Learning a binding surface one mutation at a time: a minibinder against a bacterial transcriptional regulator

The target is a transcriptional regulator from Acinetobacter baumannii, possibly a single domain of it.

Target sequence: EKFYPTAYKVVVDYRNWLVTQIHGLLLTVKPAALMEDAHMFLFVIDGAMVQLLSKEETDERDKLLDYFLIILS

Starting minibinder, the first incumbent: SSKKLSKKAKKALEKLKKIVESPEAEDFKKRAKKLIKKFKKYLDDNDDDDDDDDDEEEIKEKIEALEEMLKQMEFLKSLVDELEKRLQ

The predicted pose of the binder on its target:
Amino acid sequence: EKFYPTAYKVVVDYRNWLVTQIHGLLLTVKPAALMEDAHMFLFVIDGAMVQLLSKEETDERDKLLDYFLIILS
Amino acid sequence: SSKKLSKKAKKALEKLKKIVESPEAEDFKKRAKKLIKKFKKYLDDNDDDDDDDDDEEEIKEKIEALEEMLKQMEFLKSLVDELEKRLQ
């Protein structure tokens, strides 16, 4: 049955897929990266989404963008 | 300078871009949109309150979860674009 258990399954499957992809990404930058680092990255993404989508360009927006560049360096 | 170190960041950013533009991401997006359309149709067809409100609230929560997922996917794409501009 694909149609009623599928909302939860789609969200969970997407999150698991994305975390795995992010972990692989972080490993290319930091070979010691943990799966926990990927979860933290996505947690920060969720918080940044509230700030960056709802705001004009601000110092806070610039600081968040700089933070992401530091993580990916 | 930090711009010189950005070569590593540019490579990582390209990988992030491939993730958000991947066939897998597109499939998740399509599945979420299909479910949202289905749930919204159900709510529209049953807008008369002759059923238990718990069922409608539960469906609205499912819609919200799927919409939040889609917003995150769209945000990641926008983030890639913004970070690419900062690395110029």

The structures here are computed models, and whether a mutation strengthens, weakens or maintains binding is likewise a computed judgment, not a measurement.

1. The first candidate is I19M/R86L. In the incumbent, Ile19 on helix 1 sits against the target's Trp17 and Gln21, while Arg86 on helix 3 forms salt bridges with the target's Asp62 and Asp66. The candidate is predicted to behave as a compromised binder, so the starting design stays. Met19 keeps both neighbors and adds the target's Leu18, but Leu86 retains only Leu69. Leucine has no charge to offer the two acids, which may explain the loss, though the pair was judged together.

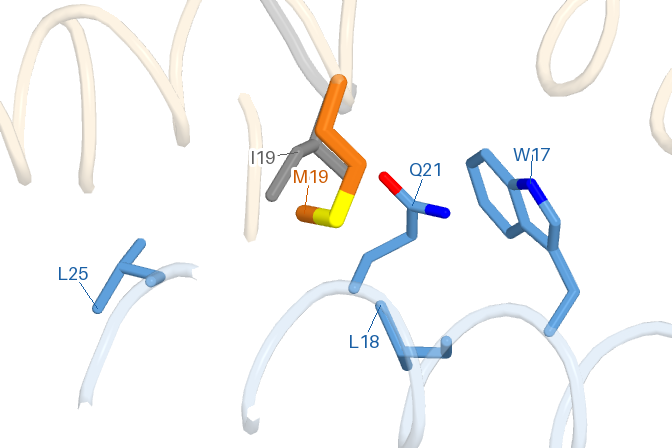
Close-up of I19M, with the old side chain gray, the new one orange and the target's Trp17, Leu18, Gln21 and Leu25 blue. Throughout, dashed lines are the polar contacts of just the one model drawn; the discussion ignores those that don't recur across predictions.

2. Next comes K38A/F39K/E68G. On helix 2, Lys38 grazes the target's Phe3 and Phe39 rests on its Ala7; on helix 3, Glu68 only skims Met49. The computed annotation is affinity-preserving, and the incumbent stays. Ala38 and Gly68 touch nothing steadily, and Lys39 just brushes the target's Tyr4 and Ala7. The likely reason is that these side chains contributed little to begin with.

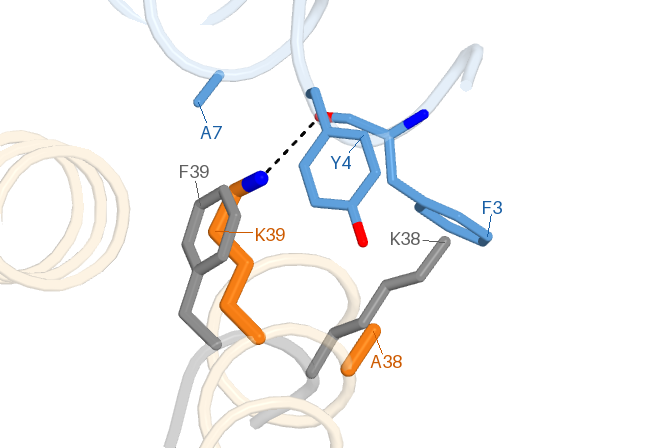
Close-up of K38A and F39K, with the target's Phe3, Tyr4 and Ala7 drawn.

3. The candidate A9S/A65I changes two small residues at the edges of the contact area. Ala9 on helix 1 lightly meets the target's Leu69, Leu72 and Ser73, and Ala65 on helix 3 lightly meets Val11. If the binder takes on both mutations, its engagement with the target is predicted to be preserved, and the incumbent stays. Ser9 gains a hydrogen bond to the target's Ser73, and Ile65 reaches Ala7 and Val11. The new contacts bring no predicted advantage, perhaps because others are lost, including the binder's Gln72 hydrogen bond to the target's Asp46.

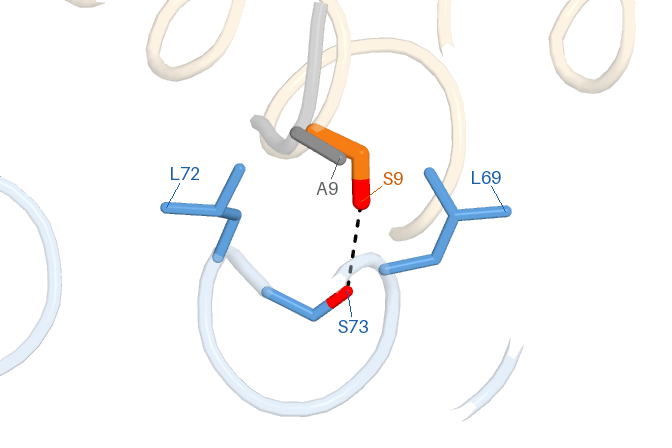
Close-up of A9S, with the target's Leu69, Leu72 and Ser73 drawn.

4. L13I/A25I/A65F adds bulk at two positions and reshapes a third. Leu13 on helix 1 barely reaches the target's Leu72, Ala25 on helix 2 lies against Trp17, and Ala65 has its slight touch on Val11. The modelled comment is that the set seems not to matter for binding; the incumbent stays. Ile25 now meets the target's Tyr14 as well as Trp17, and Phe65 meets Tyr8 and Val11. The contacts don't show why this extra nonpolar surface earns nothing.

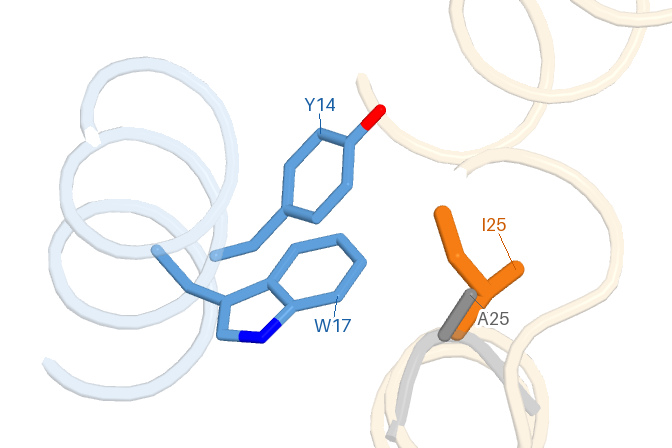
Close-up of A25I, with the target's Tyr14 and Trp17 drawn.

5. M69F/L83M exchanges two nonpolar residues on helix 3. Met69 sits among the target's Val10, Val11 and Tyr14, and Leu83 among Leu65, Phe68 and Leu69. Predicted binding resembles that of the incumbent, which stays. Phe69 holds all three of its neighbors, while Met83 keeps Phe68 and Leu69 but not Leu65. Both sites remain nonpolar, which probably accounts for the even result.

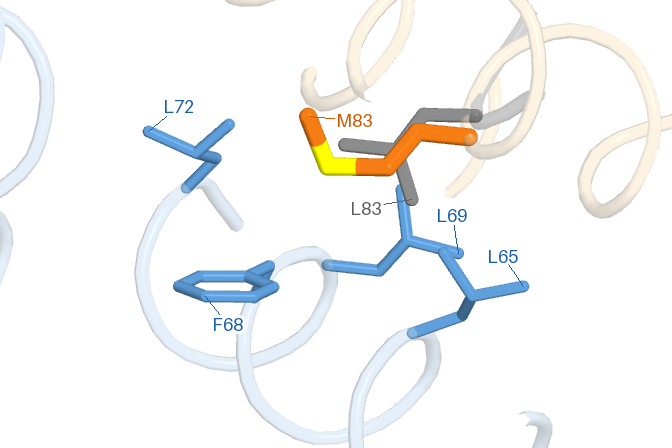
Close-up of L83M, with the target's Leu65, Phe68, Leu69 and Leu72 drawn.

6. K8I/L83Y returns to position 83 and adds a change on helix 1. The side chain of Lys8 hydrogen-bonds to the backbone of the target's Val29 and lies near Ser73; Leu83 has the three neighbors just described. The flag is a possible loss of affinity, as computed, and the incumbent stays. Ile8 keeps only Val29. Tyr83 hydrogen-bonds to the backbone of the target's Leu65 but no longer meets Leu69. A polar, bulkier ring may suit this greasy patch less well than leucine, though K8I could share the blame.

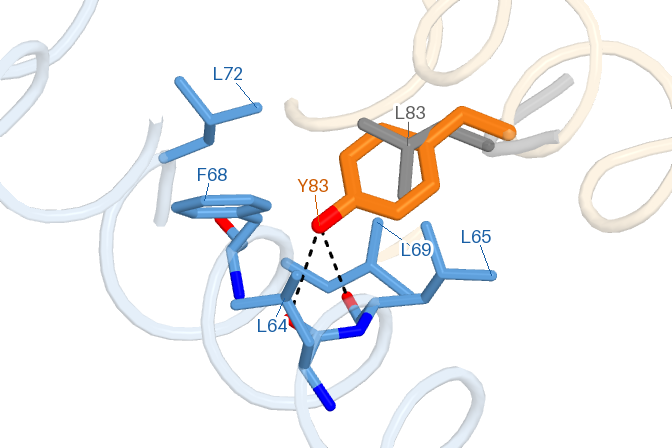
Close-up of L83Y, with the target's Leu64, Leu65, Phe68, Leu69 and Leu72 drawn.

7. L79V/E82D trims two helix 3 side chains. Leu79 rests on the target's Phe68, and Glu82 forms a salt bridge with Arg61. The candidate is predicted to behave as a binder equivalent to the incumbent, which stays. Val79 makes only light contact around Phe68, whereas Asp82 keeps the salt bridge and adds the target's Leu65. Each replacement preserves the character of the original, nonpolar or acidic, which plausibly explains the tie.

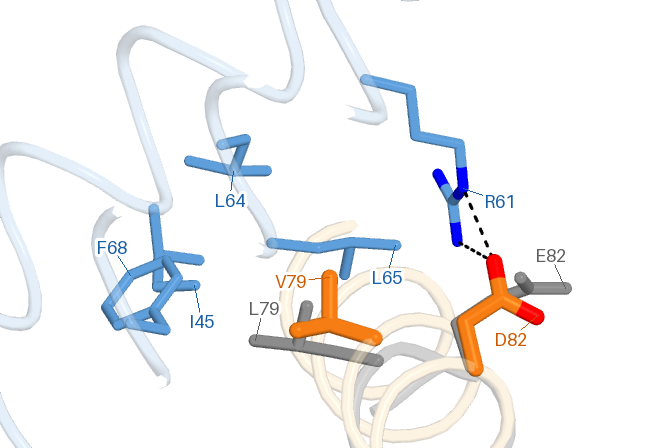
Close-up of L79V and E82D, with the target's Ile45, Arg61, Leu64, Leu65 and Phe68 drawn.

8. A9L/A65W places larger nonpolar groups where two alanines make slight contacts, Ala9 with the target's Leu69, Leu72 and Ser73, and Ala65 with Val11. The computed annotation is affinity-preserving, and the incumbent stays. Leu9 settles against Leu69 and Leu72, and Trp65 against Tyr8. Losses elsewhere, such as the binder's Ala12 contact with the target's Leu72, may offset these gains.

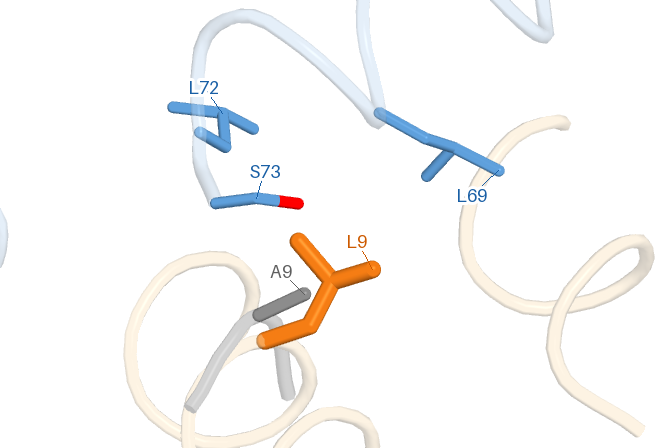
Close-up of A9L, with the target's Leu69, Leu72 and Ser73 drawn.

9. P23G/F28Y/Q72L touches helices 2 and 3. Pro23 has no steady contact. Phe28 lies among the target's Asp13, Tyr14 and Trp17, and Gln72 hydrogen-bonds to Tyr14 and Asp46 while resting on Met49. If the binder takes on these mutations, its engagement with the target is predicted to be enhanced, and the candidate becomes the incumbent. Tyr28 keeps its three neighbors and hydrogen-bonds to the backbone of Asp13; Leu72 gives up both hydrogen bonds but sits against Tyr14 and Met49. A polar group on a retained ring and a better nonpolar match are likely contributors, but nothing separates the three mutations.

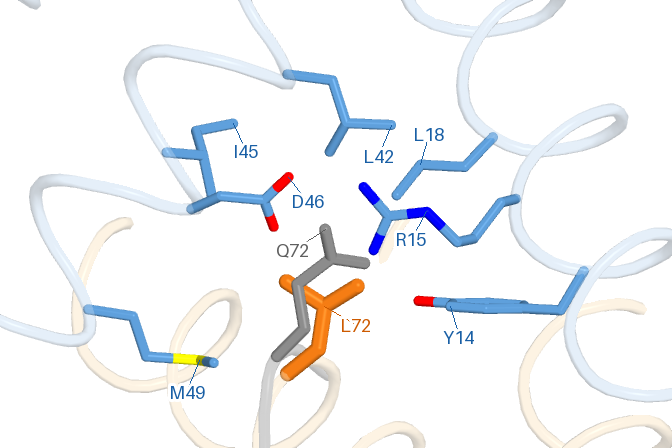
Close-up of Q72L, with the target's Tyr14, Arg15, Leu18, Leu42, Ile45, Asp46 and Met49 drawn.

10. K8R/A9L is built on the new incumbent, where Lys8 still hydrogen-bonds to the backbone of the target's Val29 and Ala9 still makes only slight contacts. The modelled comment is that the pair seems not to matter for binding, so the incumbent stays. Arg8 has no steady contact, while Leu9 gains the target's Leu69 and Leu72. The gain beside one residue may balance the loss at the other.

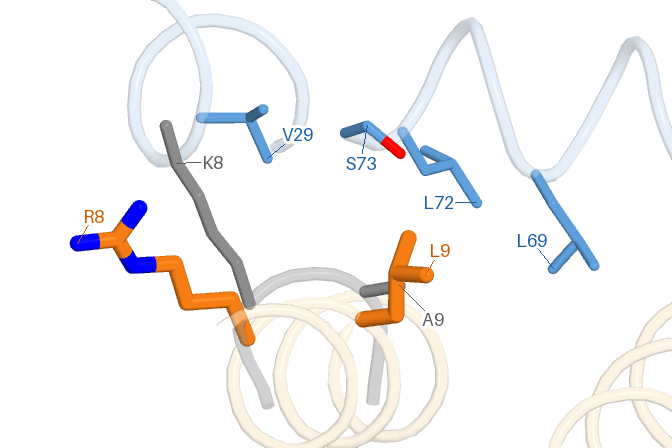
Close-up of K8R and A9L, with the target's Val29, Leu69, Leu72 and Ser73 drawn.

11. L13M/S22I/L83M combines two peripheral sites with position 83. Leu13 skims the target's Leu72, Ser22 in a loop skims Trp17, and Leu83 meets Leu65, Phe68 and Leu69. Predicted binding trails that of the incumbent, which stays. Met13 still makes only slight contact, Ile22 makes none that is steady, and Met83 again drops Leu65. These small shifts don't clearly explain the result, especially as L83M also appeared in a candidate that held even.

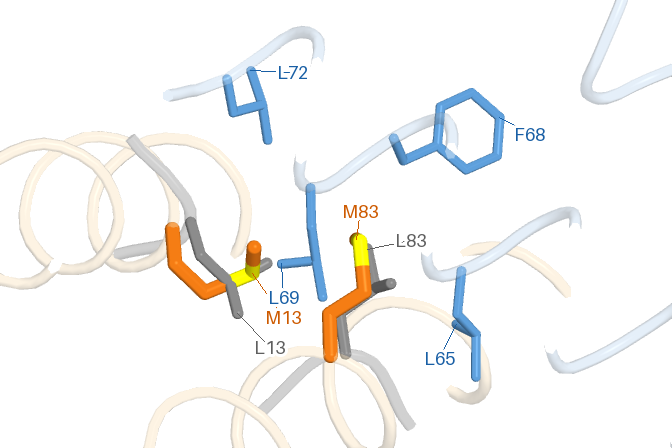
Close-up of L13M and L83M, with the target's Leu65, Phe68, Leu69 and Leu72 drawn.

12. L5Y/A25I/K62Y enlarges one residue on each helix. Leu5 hardly reaches the target's Ser73, Ala25 lies against Trp17, and Lys62 on helix 3 against Ala7. The flag is a possible loss of affinity, as computed, and the incumbent stays. Yet Tyr5 contacts Ser73 and hydrogen-bonds to it through its own backbone, Ile25 keeps Trp17, and Tyr62 adds the target's Tyr4 to Ala7. The listed contacts give no clear cause, a reminder that more contact need not mean better predicted binding.

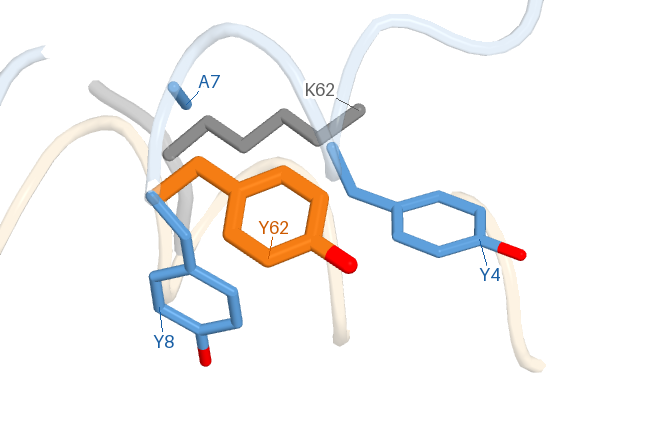
Close-up of K62Y, with the target's Tyr4, Ala7 and Tyr8 drawn.

13. M73K/L83F alters two nonpolar helix 3 residues: Met73, which rests on the target's Tyr14, and Leu83, with its Leu65, Phe68 and Leu69 neighbors. The candidate is predicted to behave as a compromised binder, and the incumbent stays. Lys73 just grazes Tyr14, while Phe83 keeps all three neighbors. Placing a charge beside an aromatic ring that had a nonpolar partner may be part of the cost, but L83F isn't cleared.

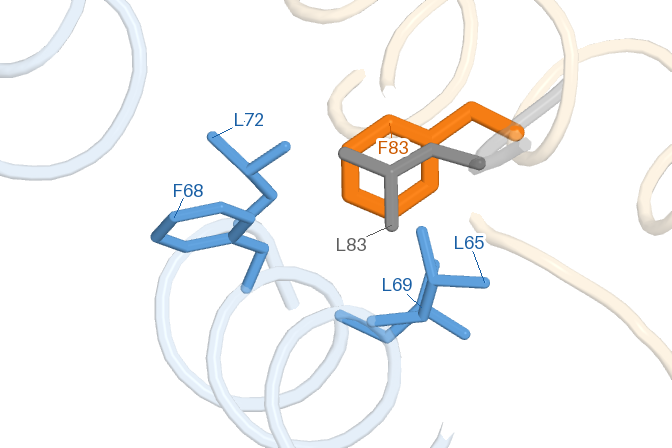
Close-up of L83F, with the target's Leu65, Phe68, Leu69 and Leu72 drawn.

14. K8Q/E24V/L76V covers all three helices. Lys8 hydrogen-bonds to the backbone of the target's Val29, Glu24 lies against Trp17, and Leu76 against Leu18 and Ile45. The computed annotation is affinity-preserving, and the incumbent stays. Gln8 only brushes Leu72 and Ser73, Val24 keeps Trp17, and Val76 touches Ile45 lightly. Modest trimming seems tolerable here, perhaps because valine leaves position 76 nonpolar.

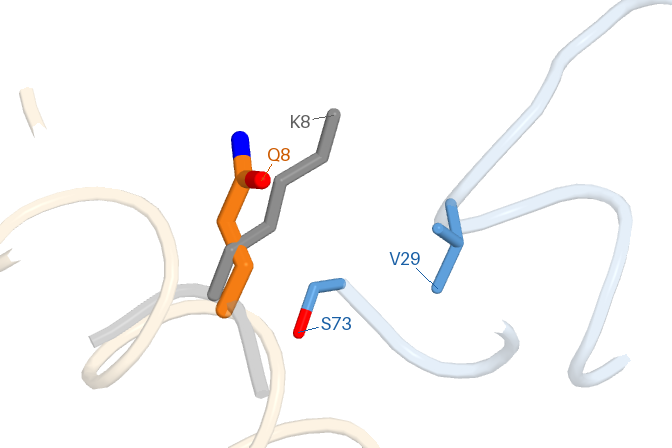
Close-up of K8Q, with the target's Val29 and Ser73 drawn.

15. K38V/F39Y revisits the end of helix 2. Lys38 now hydrogen-bonds to the target's Tyr4, and Phe39 slightly touches Ala7. If the binder takes on both mutations, its engagement with the target is predicted to be preserved, and the incumbent stays. Val38 loses its contact, whereas Tyr39 rests on Phe3 and Ala7. One side chain's gain probably offsets the other's loss.

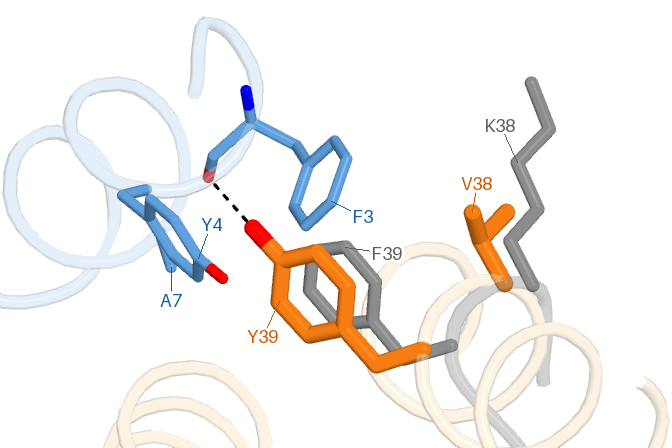
Close-up of K38V and F39Y, with the target's Phe3, Tyr4 and Ala7 drawn.

16. A12F/A65I fills out two alanines. Ala12 on helix 1 sits against the target's Leu72, and Ala65 against Tyr8. The modelled comment is that the pair seems to hurt binding, and the incumbent stays. Phe12 reaches Leu25, Leu26, Val29 and Leu72, and Ile65 reaches Ala7 and Val11. Contacts increase, so they don't explain the decline; the size of Phe12 is one possible cause.

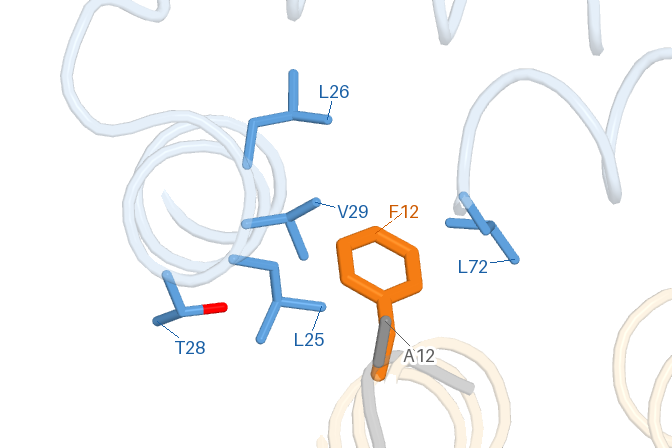
Close-up of A12F, with the target's Leu25, Leu26, Thr28, Val29 and Leu72 drawn.

17. L5G/L79D changes a marginal residue and a buried-side neighbor of the target's Phe68. Leu5 barely meets the target's Ser73; Leu79 rests on Phe68. Predicted binding trails that of the incumbent by a wide margin, and the incumbent stays. Gly5 still barely meets Ser73. Asp79 forms a salt bridge with the target's Arg61 and touches Leu65, but loses Phe68. A charge replacing a nonpolar side chain there is the likelier culprit, although L5G was not tested apart.

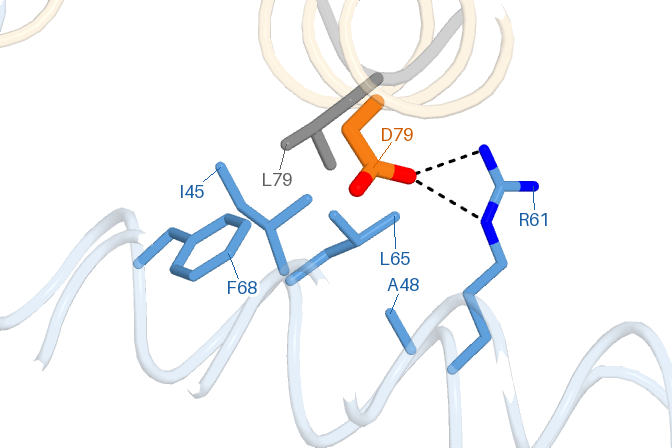
Close-up of L79D, with the target's Ile45, Ala48, Arg61, Leu65 and Phe68 drawn.

18. A12S/E82A pairs a small polar substitution with the removal of a charge. Ala12 sits against the target's Leu72; Glu82 holds a salt bridge with Arg61 and touches Leu65. The flag is a possible gain in affinity, as computed, and the candidate becomes the incumbent. Ser12's side chain hydrogen-bonds to the backbone of Leu72 while keeping its contact there, and Ala82 keeps Leu65 without the salt bridge. The new hydrogen bond may help, but the pair can't be divided.

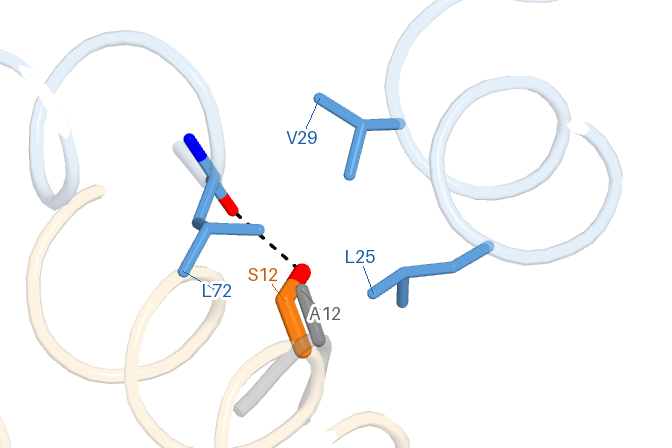
Close-up of A12S, with the target's Leu25, Val29 and Leu72 drawn.

19. E24P/I59A starts from that design. Glu24 on helix 2 lies against the target's Trp17, and Ile59 on helix 3 against Phe3 and Tyr4. The candidate is predicted to behave as a binder equivalent to the incumbent, which stays. Pro24 keeps Trp17, while Ala59 has no steady contact. Ile59's contacts appear dispensable in the model, perhaps because they lie among many others.

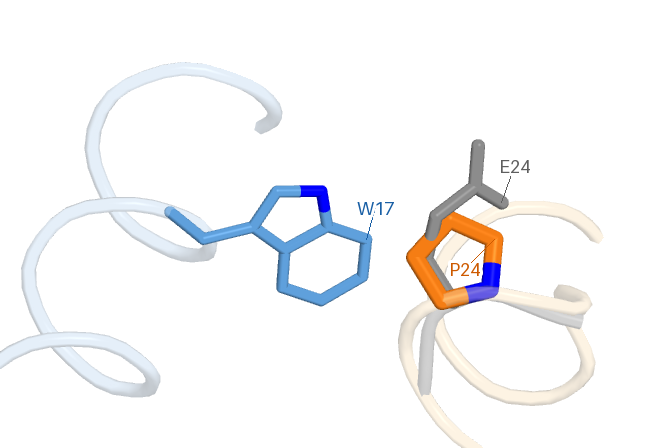
Close-up of E24P, with the target's Trp17 drawn.

The overall best is therefore the incumbent carrying A12S, P23G, F28Y, Q72L and E82A, predicted to bind better than the starting design.

Best design: SSKKLSKKAKKSLEKLKKIVESGEAEDYKKRAKKLIKKFKKYLDDNDDDDDDDDDEEEIKEKIEALEEMLKLMEFLKSLVDALEKRLQ

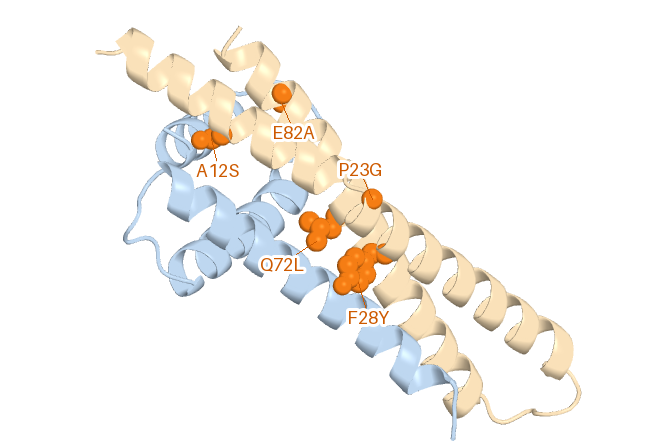
The whole complex, target pale blue and binder pale orange, with side chains that differ from the start as orange spheres.

What does this target want from a binder? The predictions favor a nonpolar stripe along helix 3. Position 79 should stay nonpolar beside the target's Phe68: valine held even in its pair, while aspartate came with the largest predicted drop. At 83, leucine is the safest choice; methionine gave mixed results, and tyrosine and phenylalanine appeared only in weaker candidates, always with other mutations. Position 69 accepts methionine or phenylalanine, position 76 leucine or valine, and position 72 favors leucine within an improved trio. Methionine is the prudent choice at 73.

Polar groups appear useful in selected places. Tyr28 and Ser12 both belong to improved sets and hydrogen-bond to the target's backbone, while the bulky Phe12 came with a decline. Arg86 is worth keeping opposite the target's Asp62 and Asp66, though its replacement was never tested alone. The salt bridge from position 82 to the target's Arg61 looks expendable.

Positions 8, 9, 24, 38, 39, 59 and 65 tolerate various replacements in at least some candidates, so they offer freedom more than predicted gain. Above all, avoid putting charge into the nonpolar stripe, and avoid counting contacts as proof: several candidates gained them without any predicted benefit.